Q: What is the target, and where does the binder sit on it?

A: The target is a DUF1428 domain-containing protein from a Gammaproteobacteria bacterium. The binder, a nanobody, is modelled against a site made of helices, a long loop and part of a strand.

Q: Here is the target sequence: MNYIDCFIVPIPAARLDDYRDMAALARKVWLDHGALDYQEYLADDVPDGQVTSLPMSVRLEDGEIIGIGIVHYTSREHRDKVMQAVMADERMTQCMQPETLPFDGQRMIWGGFSPLTGIGD

And here is the starting nanobody: QVQLVESGGGLVQAGGSLRLSCTASGRTDSIYHMAWFRQAPGKERDRVSAIFLANGLTWYHDSVKGRFTISRDNAKNTVYLQMNSLKPEDTAVYYCAALDLRRGPFSLDYAYWGQGTQVTVSS

The two are predicted to dock like this:
């Protein structure tokens, strides 16, 4: 059974090409350190909501679009090892400097999720 | 639970130097990045310098480049800020802060903060 990380990021539309370059690099680094898969997606049909929504979760601002990402691991323990290795990789730490991030790092959200067992797995 | 404790602040004449220390204690295994912030009276808190603990990559605000140096001693769970060529505008409370990998690898939402240490630079 796979363990996942899921993240939601508010991407300035004007910075989308920069974000794509960072995402490609991030995918390479996570896969090099043994993640099973790394995929990112852009909003296509995402409602604004009234009580809550994906845009509200990251305080989406005018001129931004929502991206989501999912990273797959074999287990929680595997995920923790991969995450530690990624954060030691200079390819990632160099692009995480404030002046180079193509989005507001304070409004990105991230979490780890275990499988919901018993639904036909 | 992580506690950050700063030390090394004080009063110094312009052109002088100070060295700040910040020691992390508690459950520090997920701390991967530490930073120094400063806040002058009536101003917002600004990030001054930061360091990634595993590989030592550093960052400096333009106002301190060439004068301040951040370093770490991972065996002691301590980061240092060597402040040289101090100016009166460097007067502020300096805070140590840390990122926790449990909040995600790209987050700039610092999870832990020290109590602050006063630095006063007289002309």
């Amino acid at each position: 059974m796979n363990y996942i990380d899921c993240f939601i990021v508010p991407i300035p539309a004007a910075r989308l090409d920069d974000y794509r370059d960072m995402a490609a690099l991030a995918r390479k680094v996570w896969l090099d350190h043994g993640a099973l898969d790394y995929q990112e997606y852009l909003a296509d049909d995402v409602p604004d909501g009234q009580v809550t929504s994906l845009p509200m979760s990251v305080r989406l601002e005018d001129g931004e679009i929502i991206g989501i990402g999912i990273v797959h691991y074999t287990s929680r323990e595997h995920r923790d090892k991969v995450m530690q290795a990624v954060m030691a990789d200079e390819r990632m730490t160099q692009c995480m400097q404030p002046e180079t991030l193509p989005f507001d790092g304070q409004r990105m959200i991230w979490g780890g999720f275990s499988p919901l067992t018993g639904i036909g797995d | 639970q992580v506690q950050l404790v700063e030390s090394g602040g004080g009063l110094v004449q312009a052109g002088g130097s100070l060295r700040l220390s910040c020691t992390a204690s508690g459950r520090t295994d997920s701390i991967y990045h530490m930073a120094w912030f400063r806040q002058a009276p009536g101003k917002e808190r600004d990030r001054v310098s930061a360091i990634f603990l595993a590989n030592g990559l550093t960052w400096y605000h333009d106002s301190v480049k060439g004068r301040f140096t951040i370093s770490r001693d991972n065996a002691k769970n301590t980061v240092y800020l060597q402040m040289n060529s101090l100016k009166p505008e460097d007067t502020a409370v300096y805070y140590c802060a840390a990122l926790d990998l449990r909040r995600g690898p790209f987050s700039l939402d610092y999870a832990y903060w020290g109590q602050g240490t006063q630095v006063t630079v007289s002309s």

How are variants judged?

A: Each is compared with the baseline, the best design so far, and changes always refer to the binder. All structures and binding effects are predictions that only experiments could confirm.

Q: What does D29Y/F106N do?

A: It ranks far lower. In the baseline, F106 in CDR3 sits in a hydrophobic pocket lined by target M22, W30, M92, M96, F103, M108 and W110, while D29 in CDR1 only grazes target Q84. The variant has no reliable modelled position. Putting a small polar asparagine in that pocket is the likely cause, though the changes come together.

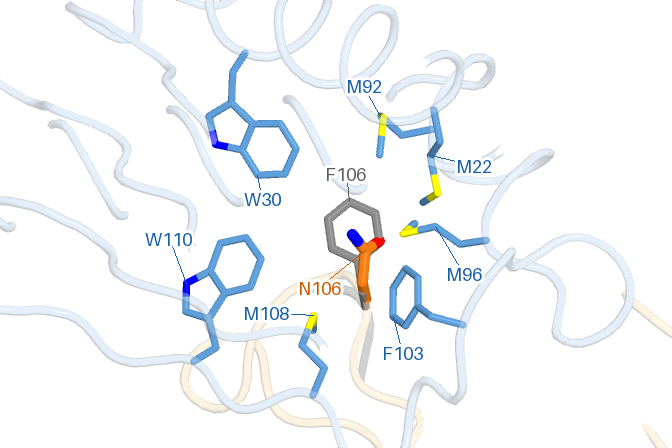
F106N with target W30, M92, M96 and W110, showing the old side chain in gray, the new in orange and target residues in blue. Only one of the repeated predictions is pictured each time, with dashes for its possible hydrogen bonds; the text follows the consensus of the predictions, so the two can differ.

Q: How about T58N/L108H?

A: Predicted affinity is lower. In CDR2, binder position 58 loses its backbone hydrogen bond to target Q97. In CDR3, H108 keeps leucine's contacts with target L101 and G105, reaches P98 and bonds to the M96 backbone. Binder R47 gains polar links to target Q97 and E99, and binder W59 shifts from target P98 toward E99. With so much gained, the contacts don't readily explain the drop.

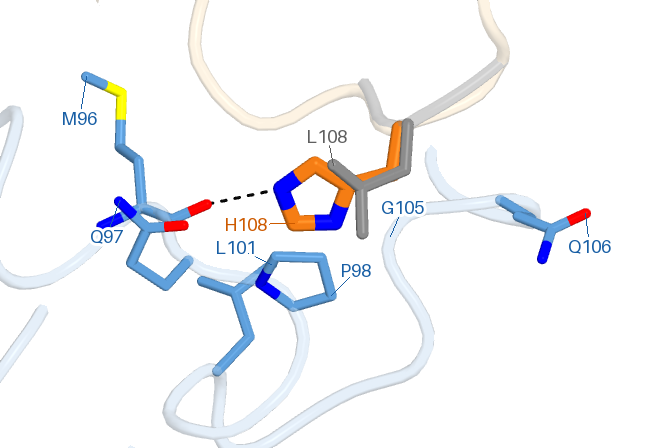
L108H beside target M96, P98, L101 and G105.

Q: What happens with L101N/G104R?

A: It is much less likely to bind, by the model. The binder's L101, in CDR3, normally rests against target M83 and M87, and its G104 lies at the edge of target W110. The variant cannot be placed with confidence. Asparagine may suit the methionines poorly, or arginine may not fit where glycine does.

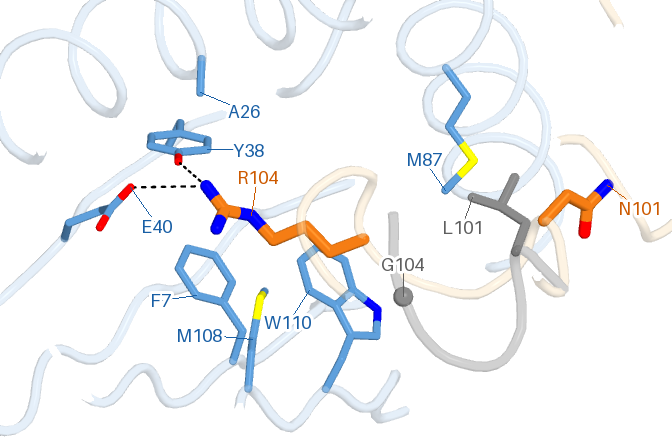
L101N and G104R with target Y38, E40, M87 and W110.

Q: And Y32R/L101R?

A: This variant ranks far lower. Binder Y32, in CDR1, and binder L101 both cover target M87, with the leucine also reaching M83. No dependable complex emerges with the arginines, plausibly because a nonpolar patch cannot compensate for burying their charges.

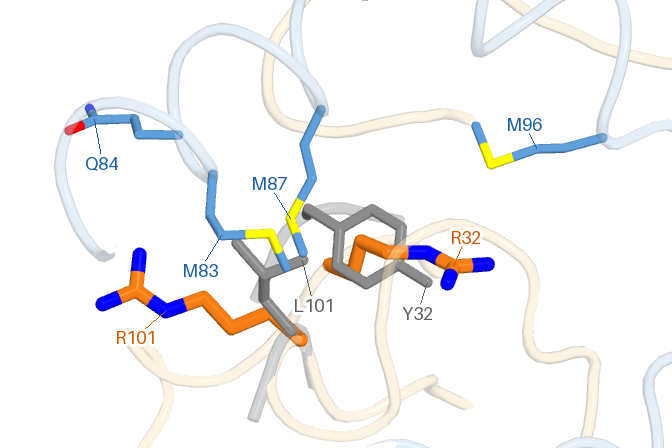
Y32R and L101R near target M83, Q84, M87 and M96.

Q: What comes of H33G/N55P?

A: It ranks lower. Binder position 33, in CDR1, has no stable target contact as histidine or glycine. In CDR2, proline still touches target T93 but cannot make asparagine's hydrogen bond to it. Binder T58 loses its bond to target Q97, while binder W59 gains packing against E99. The lost bonds or altered loop flexibility could be responsible.

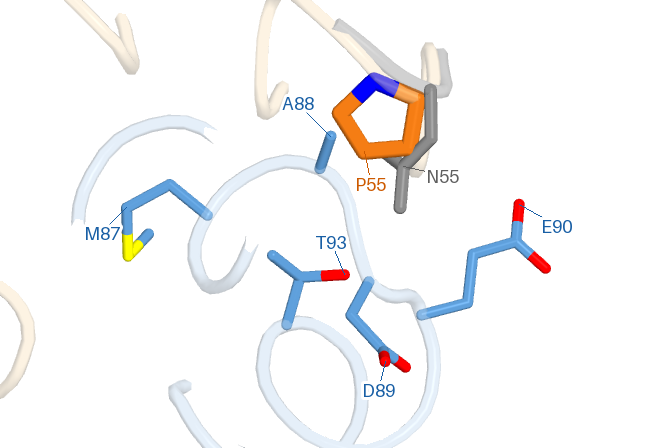
N55P beside target A88, E90 and T93.

Q: How does D29Y/L108S fare?

A: Predicted affinity is about the same, so the baseline stays. Binder Y29 remains marginal to target Q84. Binder S108 gives up contact with target L101, keeps the backbone bond to G105 and adds a bond to the Q106 backbone, perhaps an even trade. Elsewhere, binder T58 and F106 lose target Q97 and W110 respectively, and binder W59 leans onto E99. Tolerance of D29Y here points to F106N as the earlier problem.

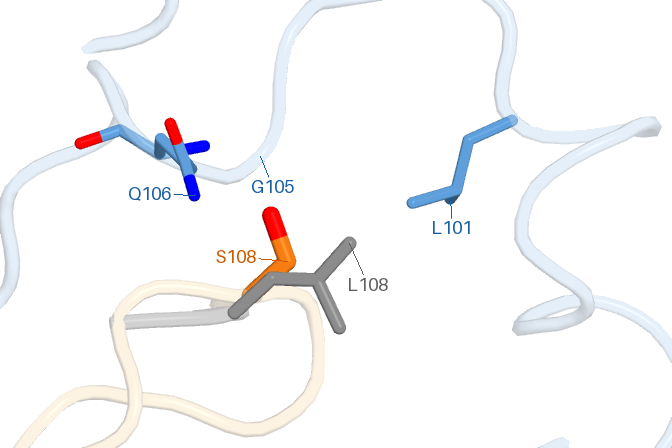
L108S with target L101, G105 and Q106.

Q: What about W59R/S107L?

A: By the model, binding is far less likely. In the baseline, W59 in CDR2 lies against target Q97 and P98 and hydrogen-bonds to E99, whereas S107 in CDR3 only brushes target G105. The variant's placement is uncertain. Arginine might pair with a glutamate, but it probably cannot replace tryptophan's broad ring on this loop; the leucine could also contribute.

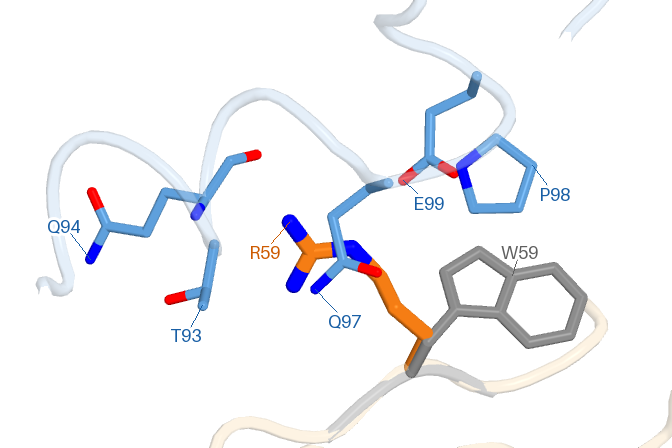
W59R laid onto the earlier design's pose, near target Q97, P98 and E99.

Q: Where does W59A/F106L rank?

A: Lower than the baseline. Binder A59 retains just a faint contact with target Q97. Binder L106 still meets target M22, M92, M96 and M108, but loses the aromatic W30, F103 and W110. Binder T58 also loses its bond to target Q97, though binder L108 gains P98. Both changes shrink an aromatic side chain, so reduced packing is a reasonable explanation.

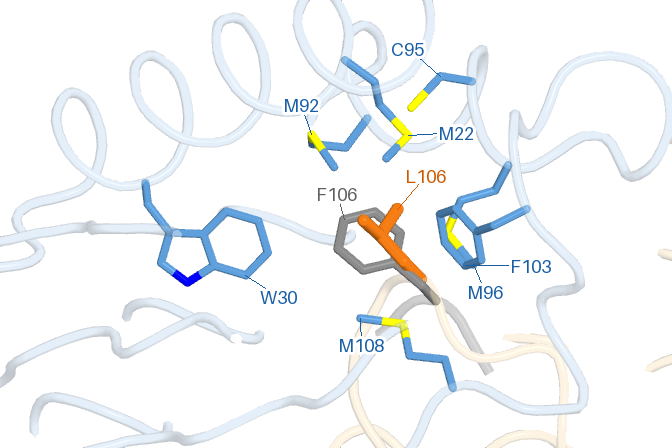
F106L among target M22, W30, M92, M96 and F103.

Q: What is the effect of N55S/P105M?

A: Predicted affinity is much lower, and the model finds no trustworthy arrangement. In the baseline, P105 in CDR3 nestles among target W30, M83, M87 and W110, and binder N55 bonds to target T93. Methionine is also hydrophobic, but it is longer and lacks the ring that may hold CDR3 in shape. The serine's share is unknown.

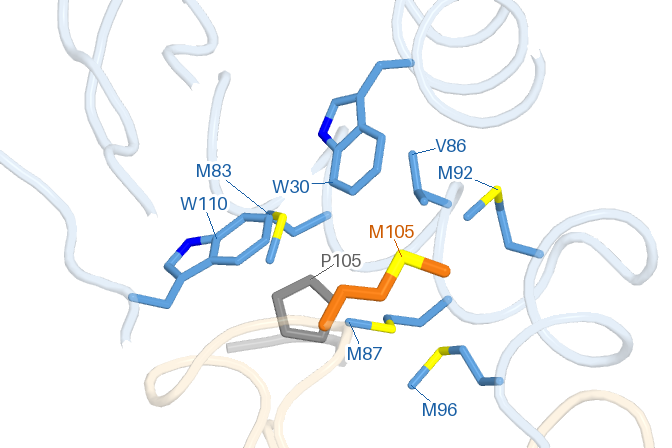
P105M with target W30, M83, M87 and W110.

Q: And D29A alone?

A: It ranks about level and is not kept. Alanine, like aspartate, hardly reaches target Q84, and binder W59 gains some packing on target E99. The side chain at binder position 29 seems to matter little.

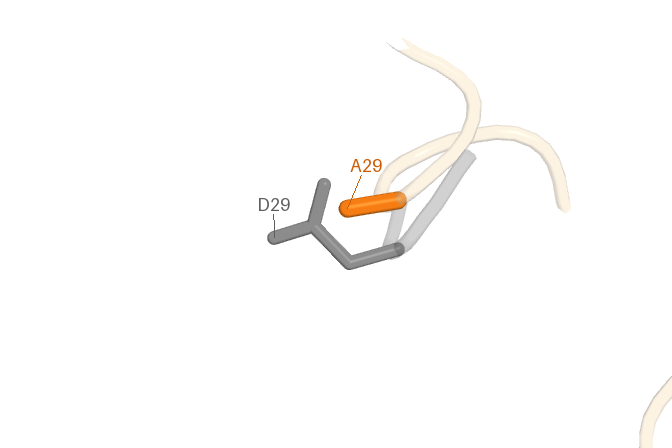
D29A, with no target residue close enough to be drawn.

Q: What does H33R/N55T do?

A: It ranks higher and becomes the baseline. Binder R33 comes just within reach of target M96 and Q97, where histidine has no lasting contact. Binder T55 trades the hydrogen bond to target T93 for packing against A88 and E90, and binder W59 settles against E99. Threonine's methyl group may suit this helical surface, and arginine's length may help, but neither change is isolated.

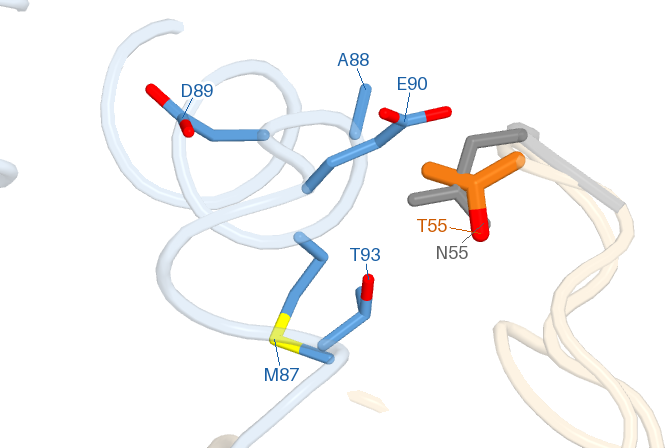
N55T beside target A88, E90 and T93.

Q: How does P105A/F106L compare?

A: It is far less likely to bind, by the model. Binder A105 keeps proline's partners. Binder L106 keeps target M96 but exchanges W30 and M92 for M108 and W110. Binder Y32 gains target M96, and binder F52 loses M87. The pocket is still occupied, so the loss may lie in proline's rigidity, phenylalanine's fit, or both.

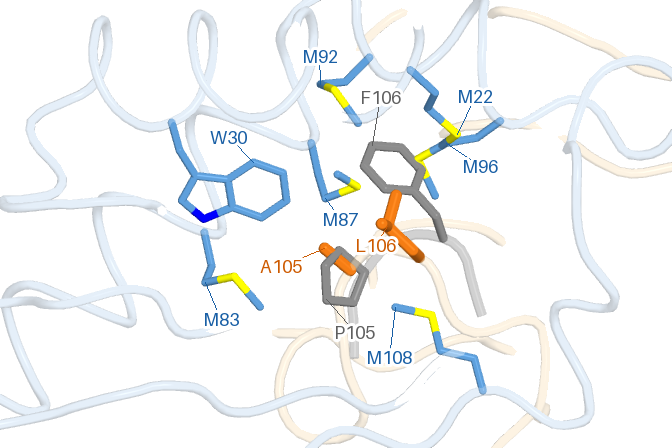
P105A and F106L among target W30, M87, M92 and M96.

Q: What about S107T/D109E?

A: The ranking is essentially unchanged, and neither change is kept. Binder T107 turns a light touch on target G105 into a hydrogen bond to its backbone. Binder E109, in CDR3, stays peripheral like aspartate, near target G105 and Q106. The new bond may simply replace one with water.

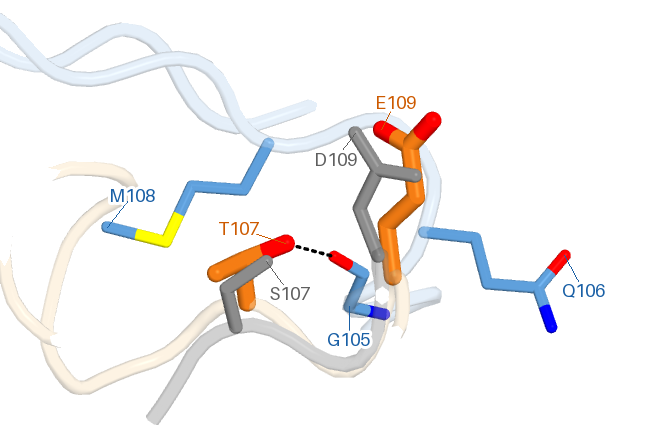
S107T and D109E near target G105, Q106 and M108.

Q: How does F52Y fare?

A: Predicted affinity holds about steady, so the baseline stays. This CDR2 ring keeps target M87 and T93, adds Q97, and swaps packing against M96 for a hydrogen bond to its backbone. That bond may just repay the cost of taking a hydroxyl out of water.

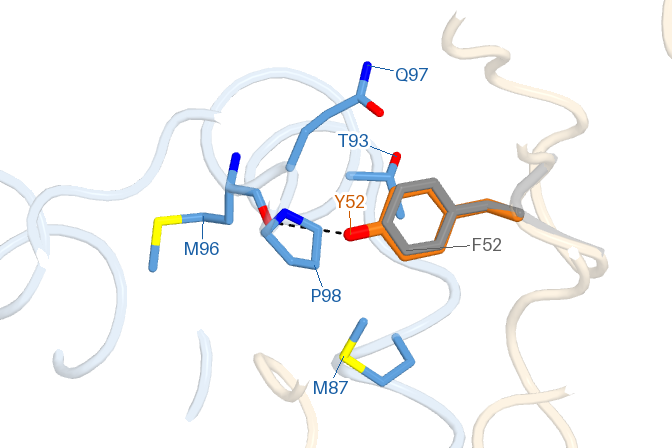
F52Y with target M87, T93, M96 and Q97.

Q: And L57V?

A: This variant is more likely to bind, by the model, and is carried forward. Valine in CDR2 touches target T93 and Q94 just as leucine does, while binder F52 loses target M87. The contacts don't explain the gain, though a shorter, beta-branched side chain might steady the local backbone.

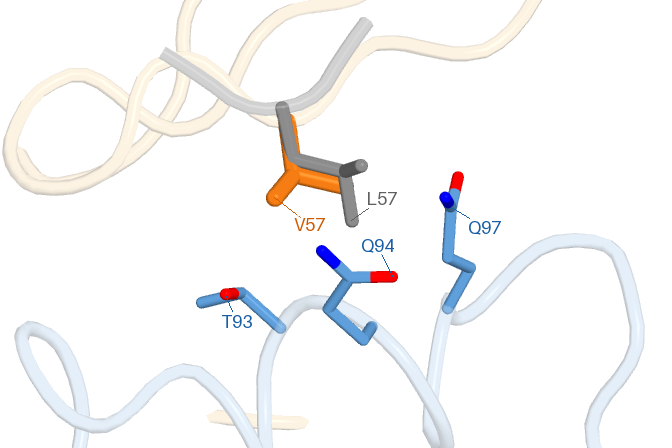
L57V beside target T93, Q94 and Q97.

Q: What happens with F52Y/D109A?

A: Predicted affinity is higher, and both changes join the baseline. Binder Y52 keeps target T93 and bonds to the M96 backbone, while packing against target Q97 passes to binder W59. Binder A109 only skims target G105 and Q106, much as aspartate skims G105. Since F52Y alone is neutral on the earlier baseline, removing the charge may be what helps, but tyrosine could also act differently alongside binder V57 or A109.

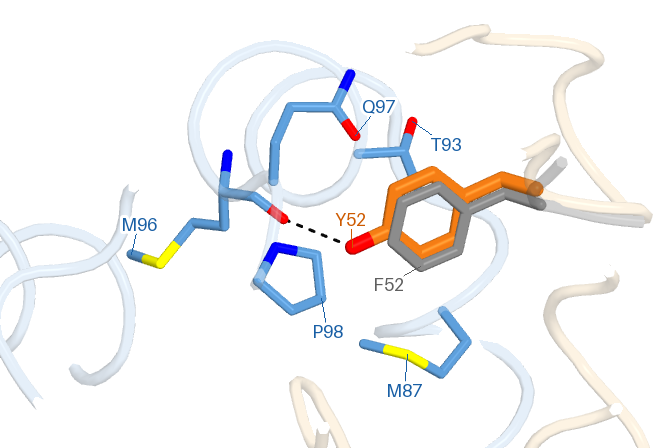
F52Y near target T93, M96 and Q97.

Q: What comes of S30H/W59R?

A: It ranks far lower, with no convincing placement on the target. In the baseline, S30 in CDR1 scarcely meets target Q84, while binder W59 lies against Q97 and E99. Both variants containing W59R fall sharply, which implicates the arginine, although it never appears alone.

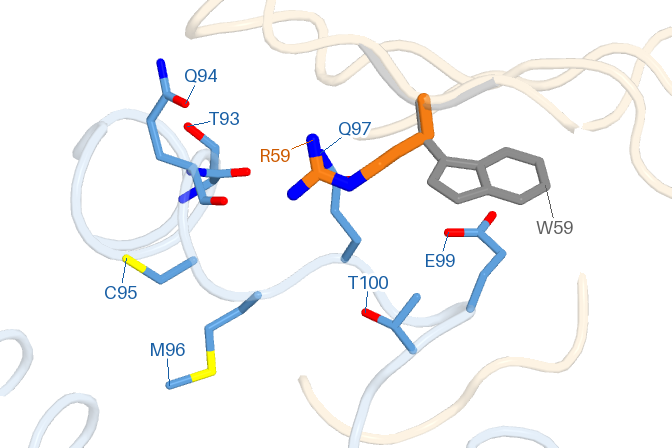
W59R laid onto the earlier design's pose, with target Q94, Q97 and E99.

Q: Which design is best overall?

A: The one carrying H33R/F52Y/N55T/L57V/D109A, which ranks far higher than the start. Its sequence is: QVQLVESGGGLVQAGGSLRLSCTASGRTDSIYRMAWFRQAPGKERDRVSAIYLATGVTWYHDSVKGRFTISRDNAKNTVYLQMNSLKPEDTAVYYCAALDLRRGPFSLAYAYWGQGTQVTVSS

Its interface is predicted with confidence. In this complex, binder R33 hydrogen-bonds to target Q97, rests on P98 and forms a salt bridge with E99. Binder T55 combines its packing with a hydrogen bond to target T93.

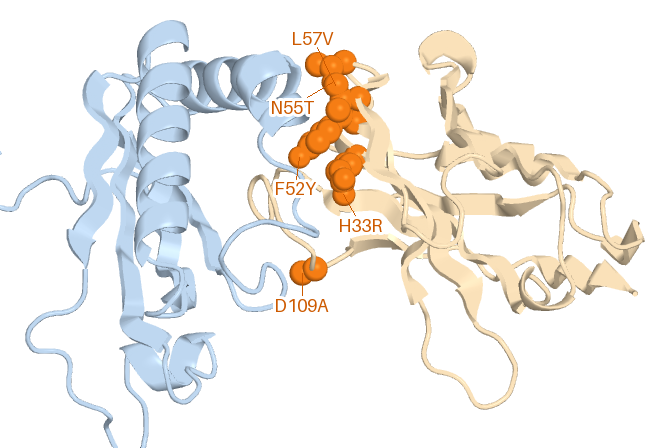
The whole final complex, with the target pale blue, the binder pale orange and side chains that differ from the start as orange spheres.

Q: What does this target want from a binder?

A: The predictions favor nonpolar cover for its methionine-rich, aromatic surface. That means a compact proline at binder 105 against target W30, M83, M87 and W110, a phenylalanine at binder 106 reaching target W30, M92 and M96, and binder Y32 and L101 over target M87.

Around that core, they favor tryptophan at binder 59 along target Q97 and E99, and valine at binder 57 beside target T93 and Q94. Binder R33 with T55, and Y52 with A109, are favored as pairs. Binder 58 and 108 supply backbone hydrogen bonds, while binder 29 tolerates quite different side chains.

They argue against polar or charged replacements in the hydrophobic core, shrinking the binder's aromatic residues at 59 and 106, replacing its P105, or putting arginine at 59, although all of that evidence comes from paired changes. An extra hydrogen bond is not enough by itself to raise predicted affinity.